User: The target is a BFN domain-containing protein from Eubacteriales.

Target sequence: MRVVVHEGNLRLRLPIPLRLASLAVNLVPEVAFVKMRESVPEPFRELLTKESFKVIVRDCVSVLRQYKGLEIVHVEAKDGTYVSIRI

Starting minibinder: GKGSVISNGVKLLMLLLFLNNFDKLMGGKKVKEEDISDEELEEIIRTIIKILVPDASPKQVEAYVDILKHIANKNPGMKSQLKAFKKYLEEEAS

The two are predicted to dock like this:
Amino acid sequence: MRVVVHEGNLRLRLPIPLRLASLAVNLVPEVAFVKMRESVPEPFRELLTKESFKVIVRDCVSVLRQYKGLEIVHVEAKDGTYVSIRI
Amino acid sequence: GKGSVISNGVKLLMLLLFLNNFDKLMGGKKVKEEDISDEELEEIIRTIIKILVPDASPKQVEAYVDILKHIANKNPGMKSQLKAFKKYLEEEAS
């Protein structure tokens, strides 16, 4: 899996083994989880935890191996922000 | 491209979180089991993807469909949960 992020002067390129994708959830800033919780109704907010994300990412990784080379996330924002995630 | 693509990818992850944790969310209550054909399941899934990830390419859509079908077939009751989630999303979009 290759993750590319361009944000302002930041130029990030990370080759991530798919088996480690669930560990990368630990690097997600808490503010991202706060933003995600704001996007869902209150009964669902308590389910948005790092542990839940790790389980789901691990289950999805096995399926995603069938789509090697596929770009699953592509973002180009007006402010120049760029995000690409390729299996 | 649109800034919503990052948001749409997060929405897909939230759908997966919702489905994986539905039993906890319902307080241990059983969701009513329904006979959902593979064709109906695919239609439900494609509708959810259209709402959550409207800018997805055709190849991305097929990948998302395969992921959700895999999870739904692996987890008992998940097909009914997807149907309920589809209704929830349609109400939010109205």
């Amino acid at each position: 899996m290759r993750v590319v992020v361009h944000e302002g002067n930041l130029r990030l390129r990370l080759p991530i083994p798919l088996r480690l994708a669930s560990l990368a959830v630990n690097l997600v800033p808490e503010v991202a989880f706060v933003k995600m919780r704001e996007s869902v109704p209150e009964p669902f907010r308590e389910l948005l935890t790092k542990e839940s994300f790790k389980v789901i990412v691990r289950d999805c990784v096995s399926v995603l191996r069938q789509y090697k080379g596929l770009e699953i996330v592509h973002v180009e924002a007006k402010d120049g922000t760029y995000v690409s995630i390729r299996i | 491209g649109k800034g919503s693509v990052i948001s749409n990818g997060v929405k897909l992850l939230m759908l997966l979180l919702f489905l994986n944790n539905f039993d906890k969310l319902m307080g241990g209550k059983k969701v009513k089991e329904e006979d959902i054909s593979d064709e109906e399941l695919e239609e439900i899934i494609r509708t959810i993807i259209k709402i959550l990830v409207p800018d997805a390419s055709p190849k991305q859509v097929e990948a998302y469909v395969d992921i959700l079908k895999h999870i739904a077939n692996k987890n008992p009751g998940m097909k009914s949960q997807l149907k309920a989630f589809k209704k929830y999303l349609e109400e939010e979009a109205s």

Expert: Every structure and outcome here reflects a computed view of the interface, not a laboratory measurement.

User: What comes of mutating the binder's leucine 17 to alanine and glutamate 62 to isoleucine?

Expert: The variant ranks about the same, so the baseline stays. In binder helix 1, Leu17 touches the target's Leu48, Ser52, Phe53 and Ile56, while alanine reaches only Phe53. Ile62 settles against target Tyr67, possibly offsetting that loss.

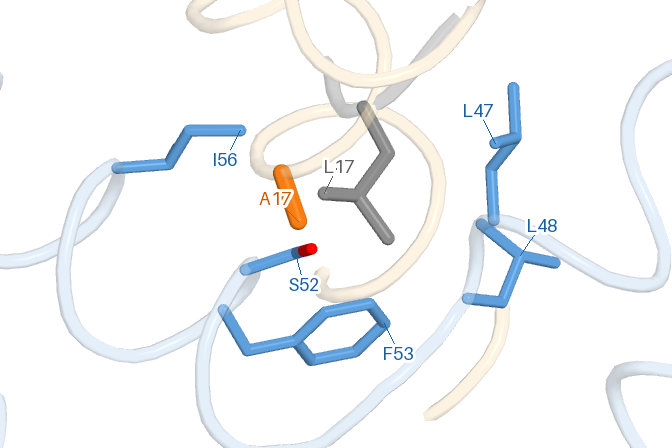
Leucine 17 to alanine, with the old side chain gray, the new one orange, and target residues including Phe53 and Ile56 blue. The close-ups each come from a single predicted structure, whose polar contacts are dashed; the text goes by what most predictions agree on, which may be fewer bonds.

User: And threonine in place of valine 10, with leucine 17 to valine?

Expert: This ranks far better and becomes the baseline. Thr10 keeps the contact with target Met36 and adds hydrogen bonds to the backbone of Ile72 and His74. Val17 trades target Leu48 for Leu47. The binder's Val5 and Ser7 also gain backbone bonds to target Glu76 and His74, so pairing along this strand may explain the improvement.

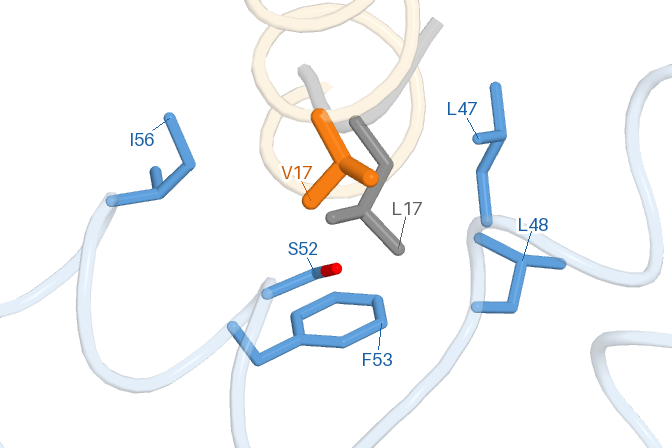
Leucine 17 to valine, among target Leu47, Leu48, Ser52, Phe53 and Ile56.

User: What about alanine 63 to isoleucine and lysine 74 to arginine?

Expert: The pair is computed to be favorable and is kept. Ile63, like alanine, rests on target Tyr67. Lys74 bonds to the target's Asp59 backbone, while arginine bonds to Ser62 and touches Val63. Elsewhere, binder Phe85 reaches target Phe44, and binder His70 loses its bond to Ser62.

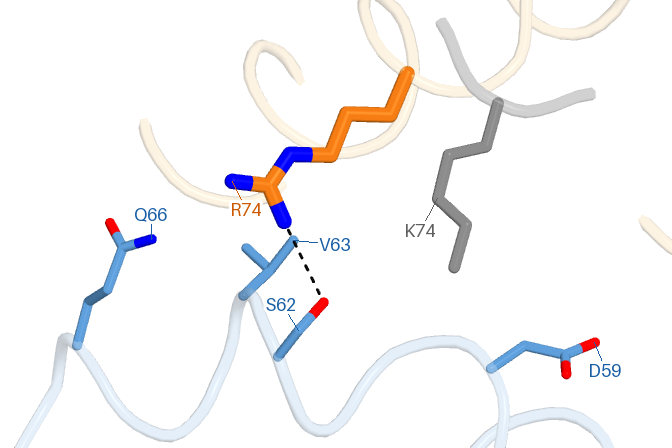
Lysine 74 to arginine, near target Asp59, Ser62 and Val63.

User: How do methionine 14 to glutamate and valine 17 to proline fare?

Expert: They rank far worse and are dropped. In the baseline, both binder residues cover a largely nonpolar patch around target Phe53. The variant cannot be placed reliably. Burying a charge and putting proline inside a helix are both plausible causes.

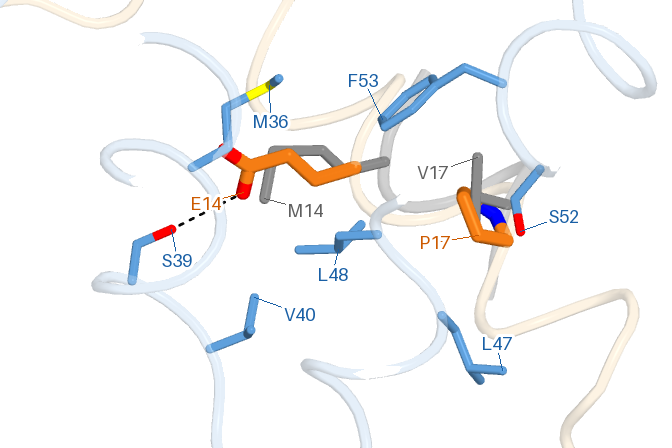
Methionine 14 to glutamate and valine 17 to proline, near target Met36, Leu48 and Phe53.

User: Valine 5 to leucine, with phenylalanine 18 to glutamate?

Expert: That ranks worse, leaving the baseline unchanged. Leu5 preserves the contacts with target Glu76. Phe18 spans the target's Val40, Phe44, Leu47 and Leu48, but glutamate retains only Phe44, and its charge probably suits this oily surface poorly.

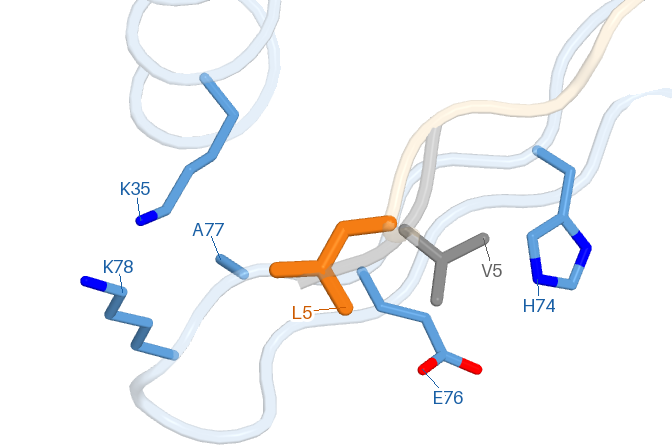
Valine 5 to leucine, beside target His74, Glu76 and Ala77.

User: What happens with isoleucine 67 to glutamine and tyrosine 88 to glutamate?

Expert: The combination is computed to be strongly unfavorable and is discarded. Baseline Ile67 lies against target Tyr67, and the binder's Tyr88 against target Phe44. No dependable arrangement emerges for the variant, perhaps because both packing sites become more polar at once.

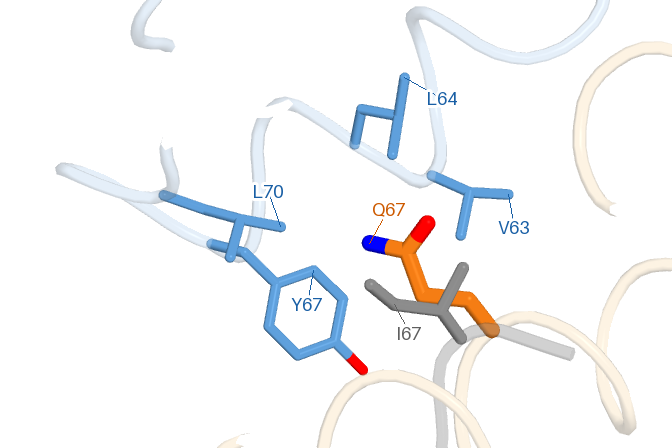
Isoleucine 67 to glutamine, overlaid on the earlier design's pose near target Val63 and Tyr67.

User: And asparagine 20 to tyrosine plus glutamine 81 to tyrosine?

Expert: This variant ranks better, and both mutations carry forward. Tyr20 keeps the contact with target Ile56 and extends to Asp59. Position 81 has no lasting target contact either way, so the added reach at 20 is the likelier explanation, though it is not tested alone.

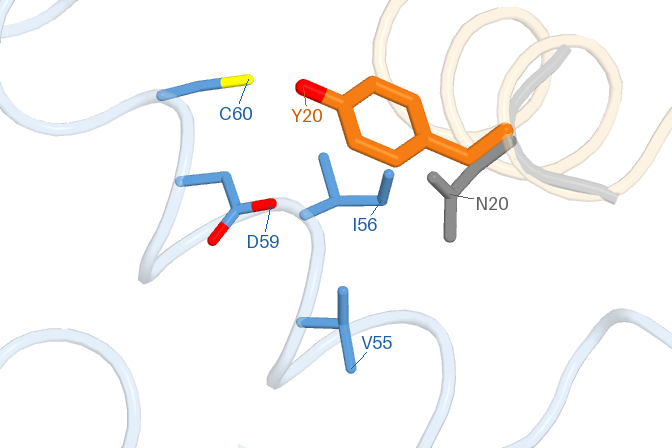
Asparagine 20 to tyrosine, beside target Val55, Ile56 and Asp59.

User: What about valine 5 to isoleucine and asparagine 75 to arginine?

Expert: Together they are computed to be favorable, giving a new baseline. Ile5 holds the backbone bond to target Glu76 but no longer packs against it. Asn75 has no consistent partner, whereas arginine forms a salt bridge with target Asp59, a plausible source of the gain. Binder His70 regains its bond to target Ser62 as binder Arg74 loses its hydrogen bonds to the target.

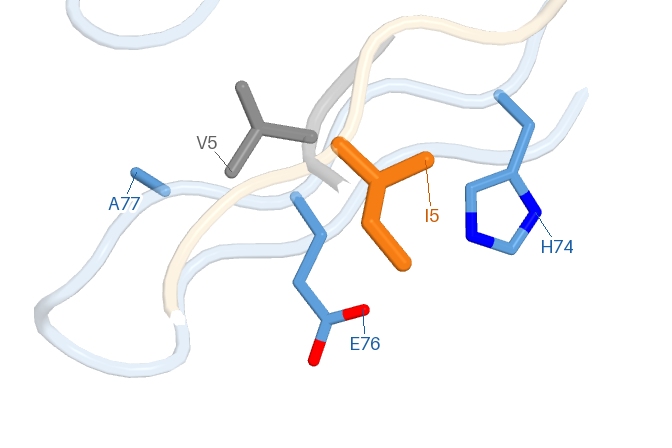
Valine 5 to isoleucine, next to target His74, Glu76 and Ala77.

User: Phenylalanine 18 to threonine, with arginine 74 to lysine?

Expert: The result ranks worse and is set aside. Thr18 touches target Phe44 but gives up Val40, Leu47 and Leu48, probably leaving that patch underfilled. Arg74 has no stable target contact in this baseline, and lysine only grazes the target's Asp59 and Ser62.

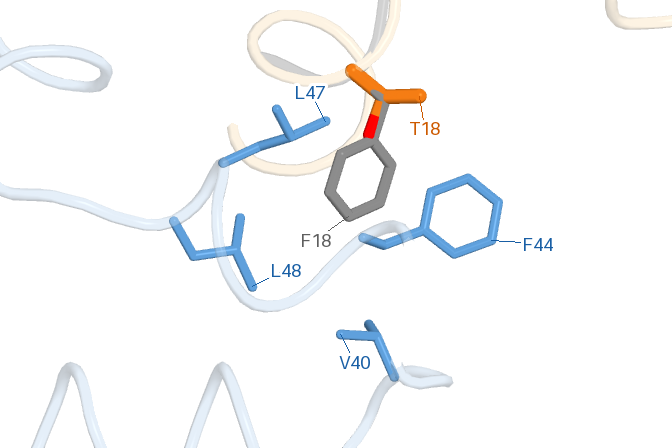
Phenylalanine 18 to threonine, facing target Val40, Phe44, Leu47 and Leu48.

User: Suppose isoleucine 6 to leucine accompanies phenylalanine 18 to threonine?

Expert: That ranks far worse, so neither is kept. Thr18 again reaches only target Phe44. Leu6 stays on target Met36 but swaps Lys35 for Val75, which binder Thr10 stops touching. Disturbing the loop may compound the loss at 18.

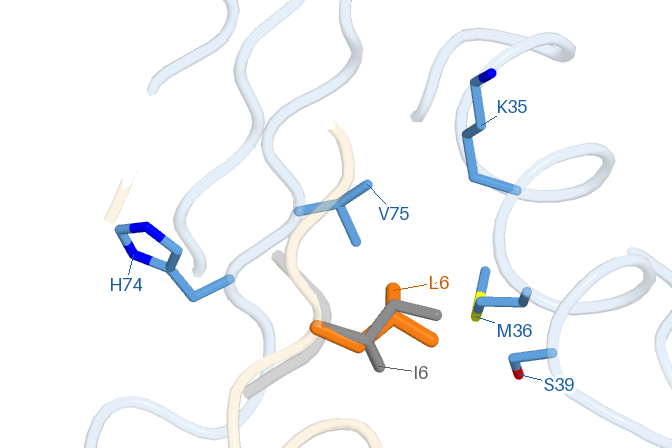
Isoleucine 6 to leucine, near target Lys35, Met36 and Val75.

User: And isoleucine 6 to leucine with arginine 74 to lysine?

Expert: It is computed to be unfavorable, and the baseline stands. Leu6 makes the same shift, and binder Thr10 again loses target Val75. Lys74 gains a bond to the target's Asp59 backbone. The repeated shift suggests that isoleucine's branching fits position 6 better.

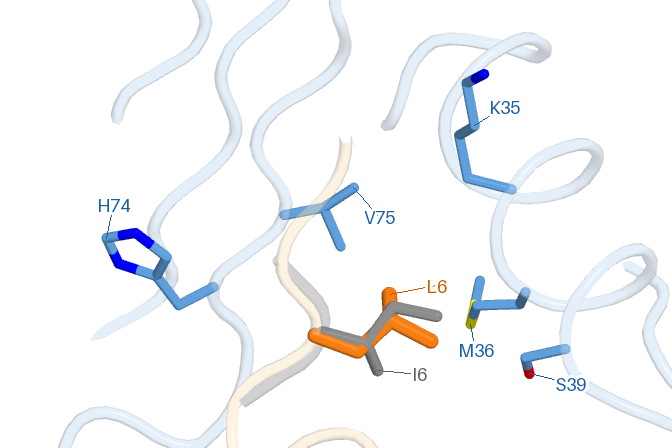
Isoleucine 6 to leucine, with target Lys35, Met36, Ser39, His74 and Val75.

User: How about phenylalanine 18 to threonine with asparagine 73 to histidine?

Expert: This ranks worse and is not adopted. Neither residue at 73 steadily touches the target, and Thr18 once more keeps only target Phe44. Contacts along binder helix 3 also shift, but lost aromatic packing is the common thread among the Thr18 variants.

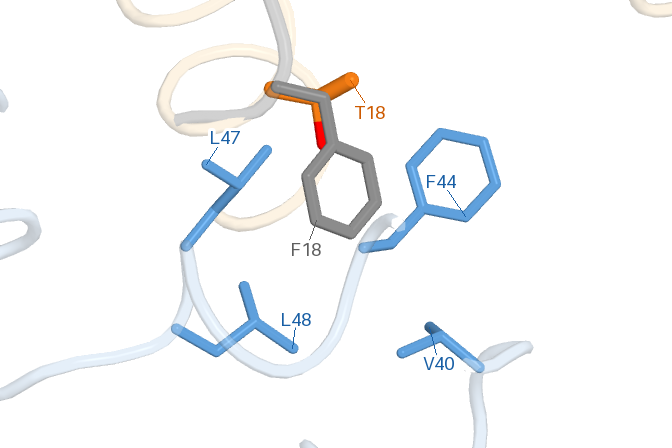
Phenylalanine 18 to threonine, amid target Val40, Phe44, Leu47 and Leu48.

User: What do serine 4 to valine and tyrosine 20 to leucine do?

Expert: They are computed to be highly unfavorable and are dropped. Val4 still touches target Lys35 but loses serine's hydrogen bond to it. Tyr20 covers the target's Val55, Ile56 and Asp59 and hydrogen-bonds to Asp59, while leucine reaches only Ile56. Each mutation removes a hydroxyl, and either loss could matter.

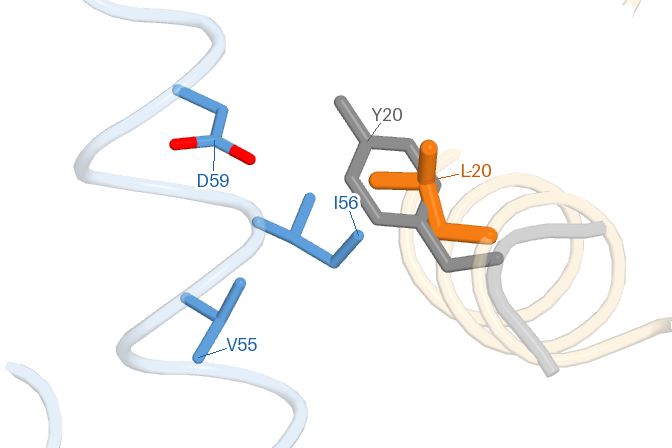
Tyrosine 20 to leucine, beside target Val55, Ile56 and Asp59.

User: Isoleucine 5 to valine, together with valine 17 to leucine?

Expert: Restoring these starting residues ranks far worse, so the baseline holds. Val5 keeps the backbone bond to target Glu76. Leu17 loses target Leu47, and the binder's Ile6, Thr10 and Met14 also shed contacts. The longer side chain may change how helix 1 sits.

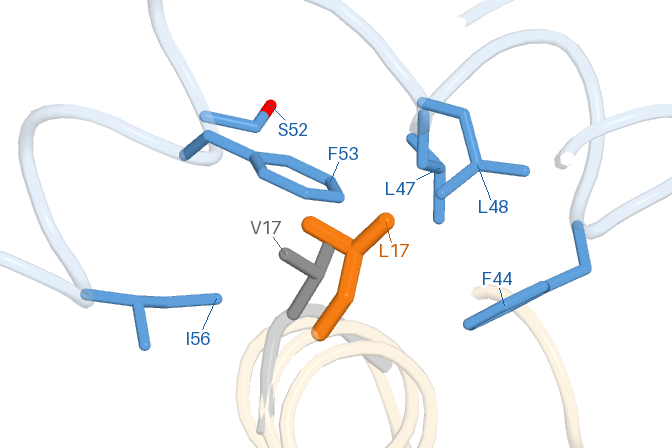
Valine 17 to leucine, among target Leu47, Leu48, Phe53 and Ile56.

User: And arginine 75 to tyrosine with tyrosine 88 to valine?

Expert: The variant ranks worse and is left behind. Tyr75 merely brushes target Asp59, with no salt bridge, and Val88 lacks tyrosine's contact with target Phe44. Lost charge pairing and shorter reach may both contribute.

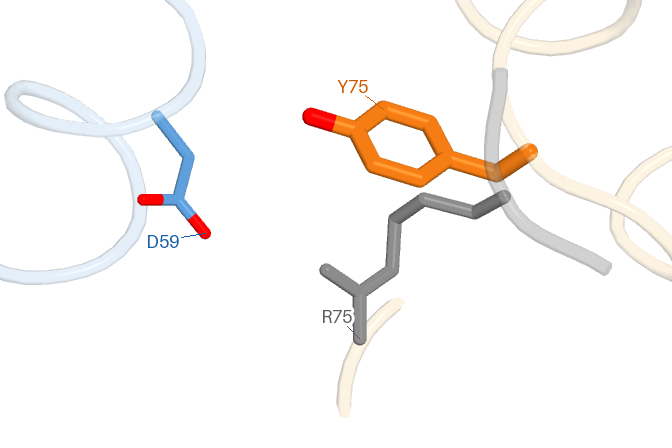
Arginine 75 to tyrosine, by target Asp59.

User: What about threonine 10 to histidine and tyrosine 20 to asparagine?

Expert: This pair is computed to be very unfavorable and is not kept. With no trustworthy placement, the new contacts are unknown. Histidine may crowd the target strand where Thr10 bonds to Ile72 and His74, and asparagine probably lacks Tyr20's reach to target Asp59.

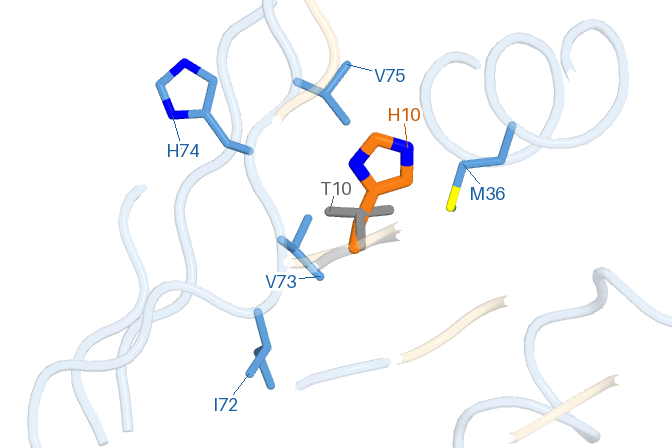
Threonine 10 to histidine, near target Met36, Ile72, His74 and Val75.

User: Which design is best overall?

Expert: The baseline carrying Ile5, Thr10, Val17, Tyr20, Ile63, Arg74, Arg75 and Tyr81. It ranks far better than the start, and its interface is predicted with confidence.

Its sequence: GKGSIISNGTKLLMLLVFLYNFDKLMGGKKVKEEDISDEELEEIIRTIIKILVPDASPKQVEIYVDILKHIANRRPGMKSYLKAFKKYLEEEAS

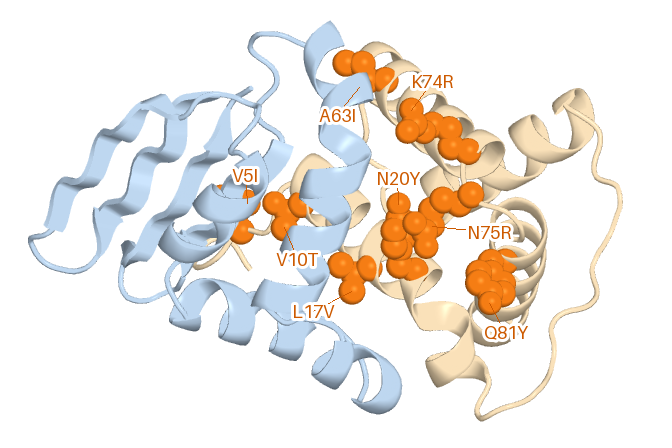
The final complex, with the target pale blue, the binder pale orange, and side chains that differ from the start as orange spheres.

User: What does this target want from a binder?

Expert: Because the mutations come in pairs, individual preferences are inferences. The predictions favor backbone pairing with the target strand from Ile72 to Glu76, through binder positions 5, 7 and 10. A compact threonine suits 10, while binder Ser4 hydrogen-bonds to target Lys35 and binder Ile6 covers Lys35 and Met36.

For the target's nonpolar helical patch, they favor methionine at 14, a short branched valine at 17 and an aromatic ring at 18, with binder Phe85 and Tyr88 against target Phe44. Around target Asp59, they favor a hydrogen-bonding tyrosine at 20 and a positive arginine at 75. Isoleucines at 63 and 67 cover the target's Val63, Tyr67 and Leu70.

The predictions argue against glutamate at 14, 18 or 88, glutamine at 67, proline or leucine at 17, leucine at 6, histidine at 10, and smaller side chains at 18, 20 or 88.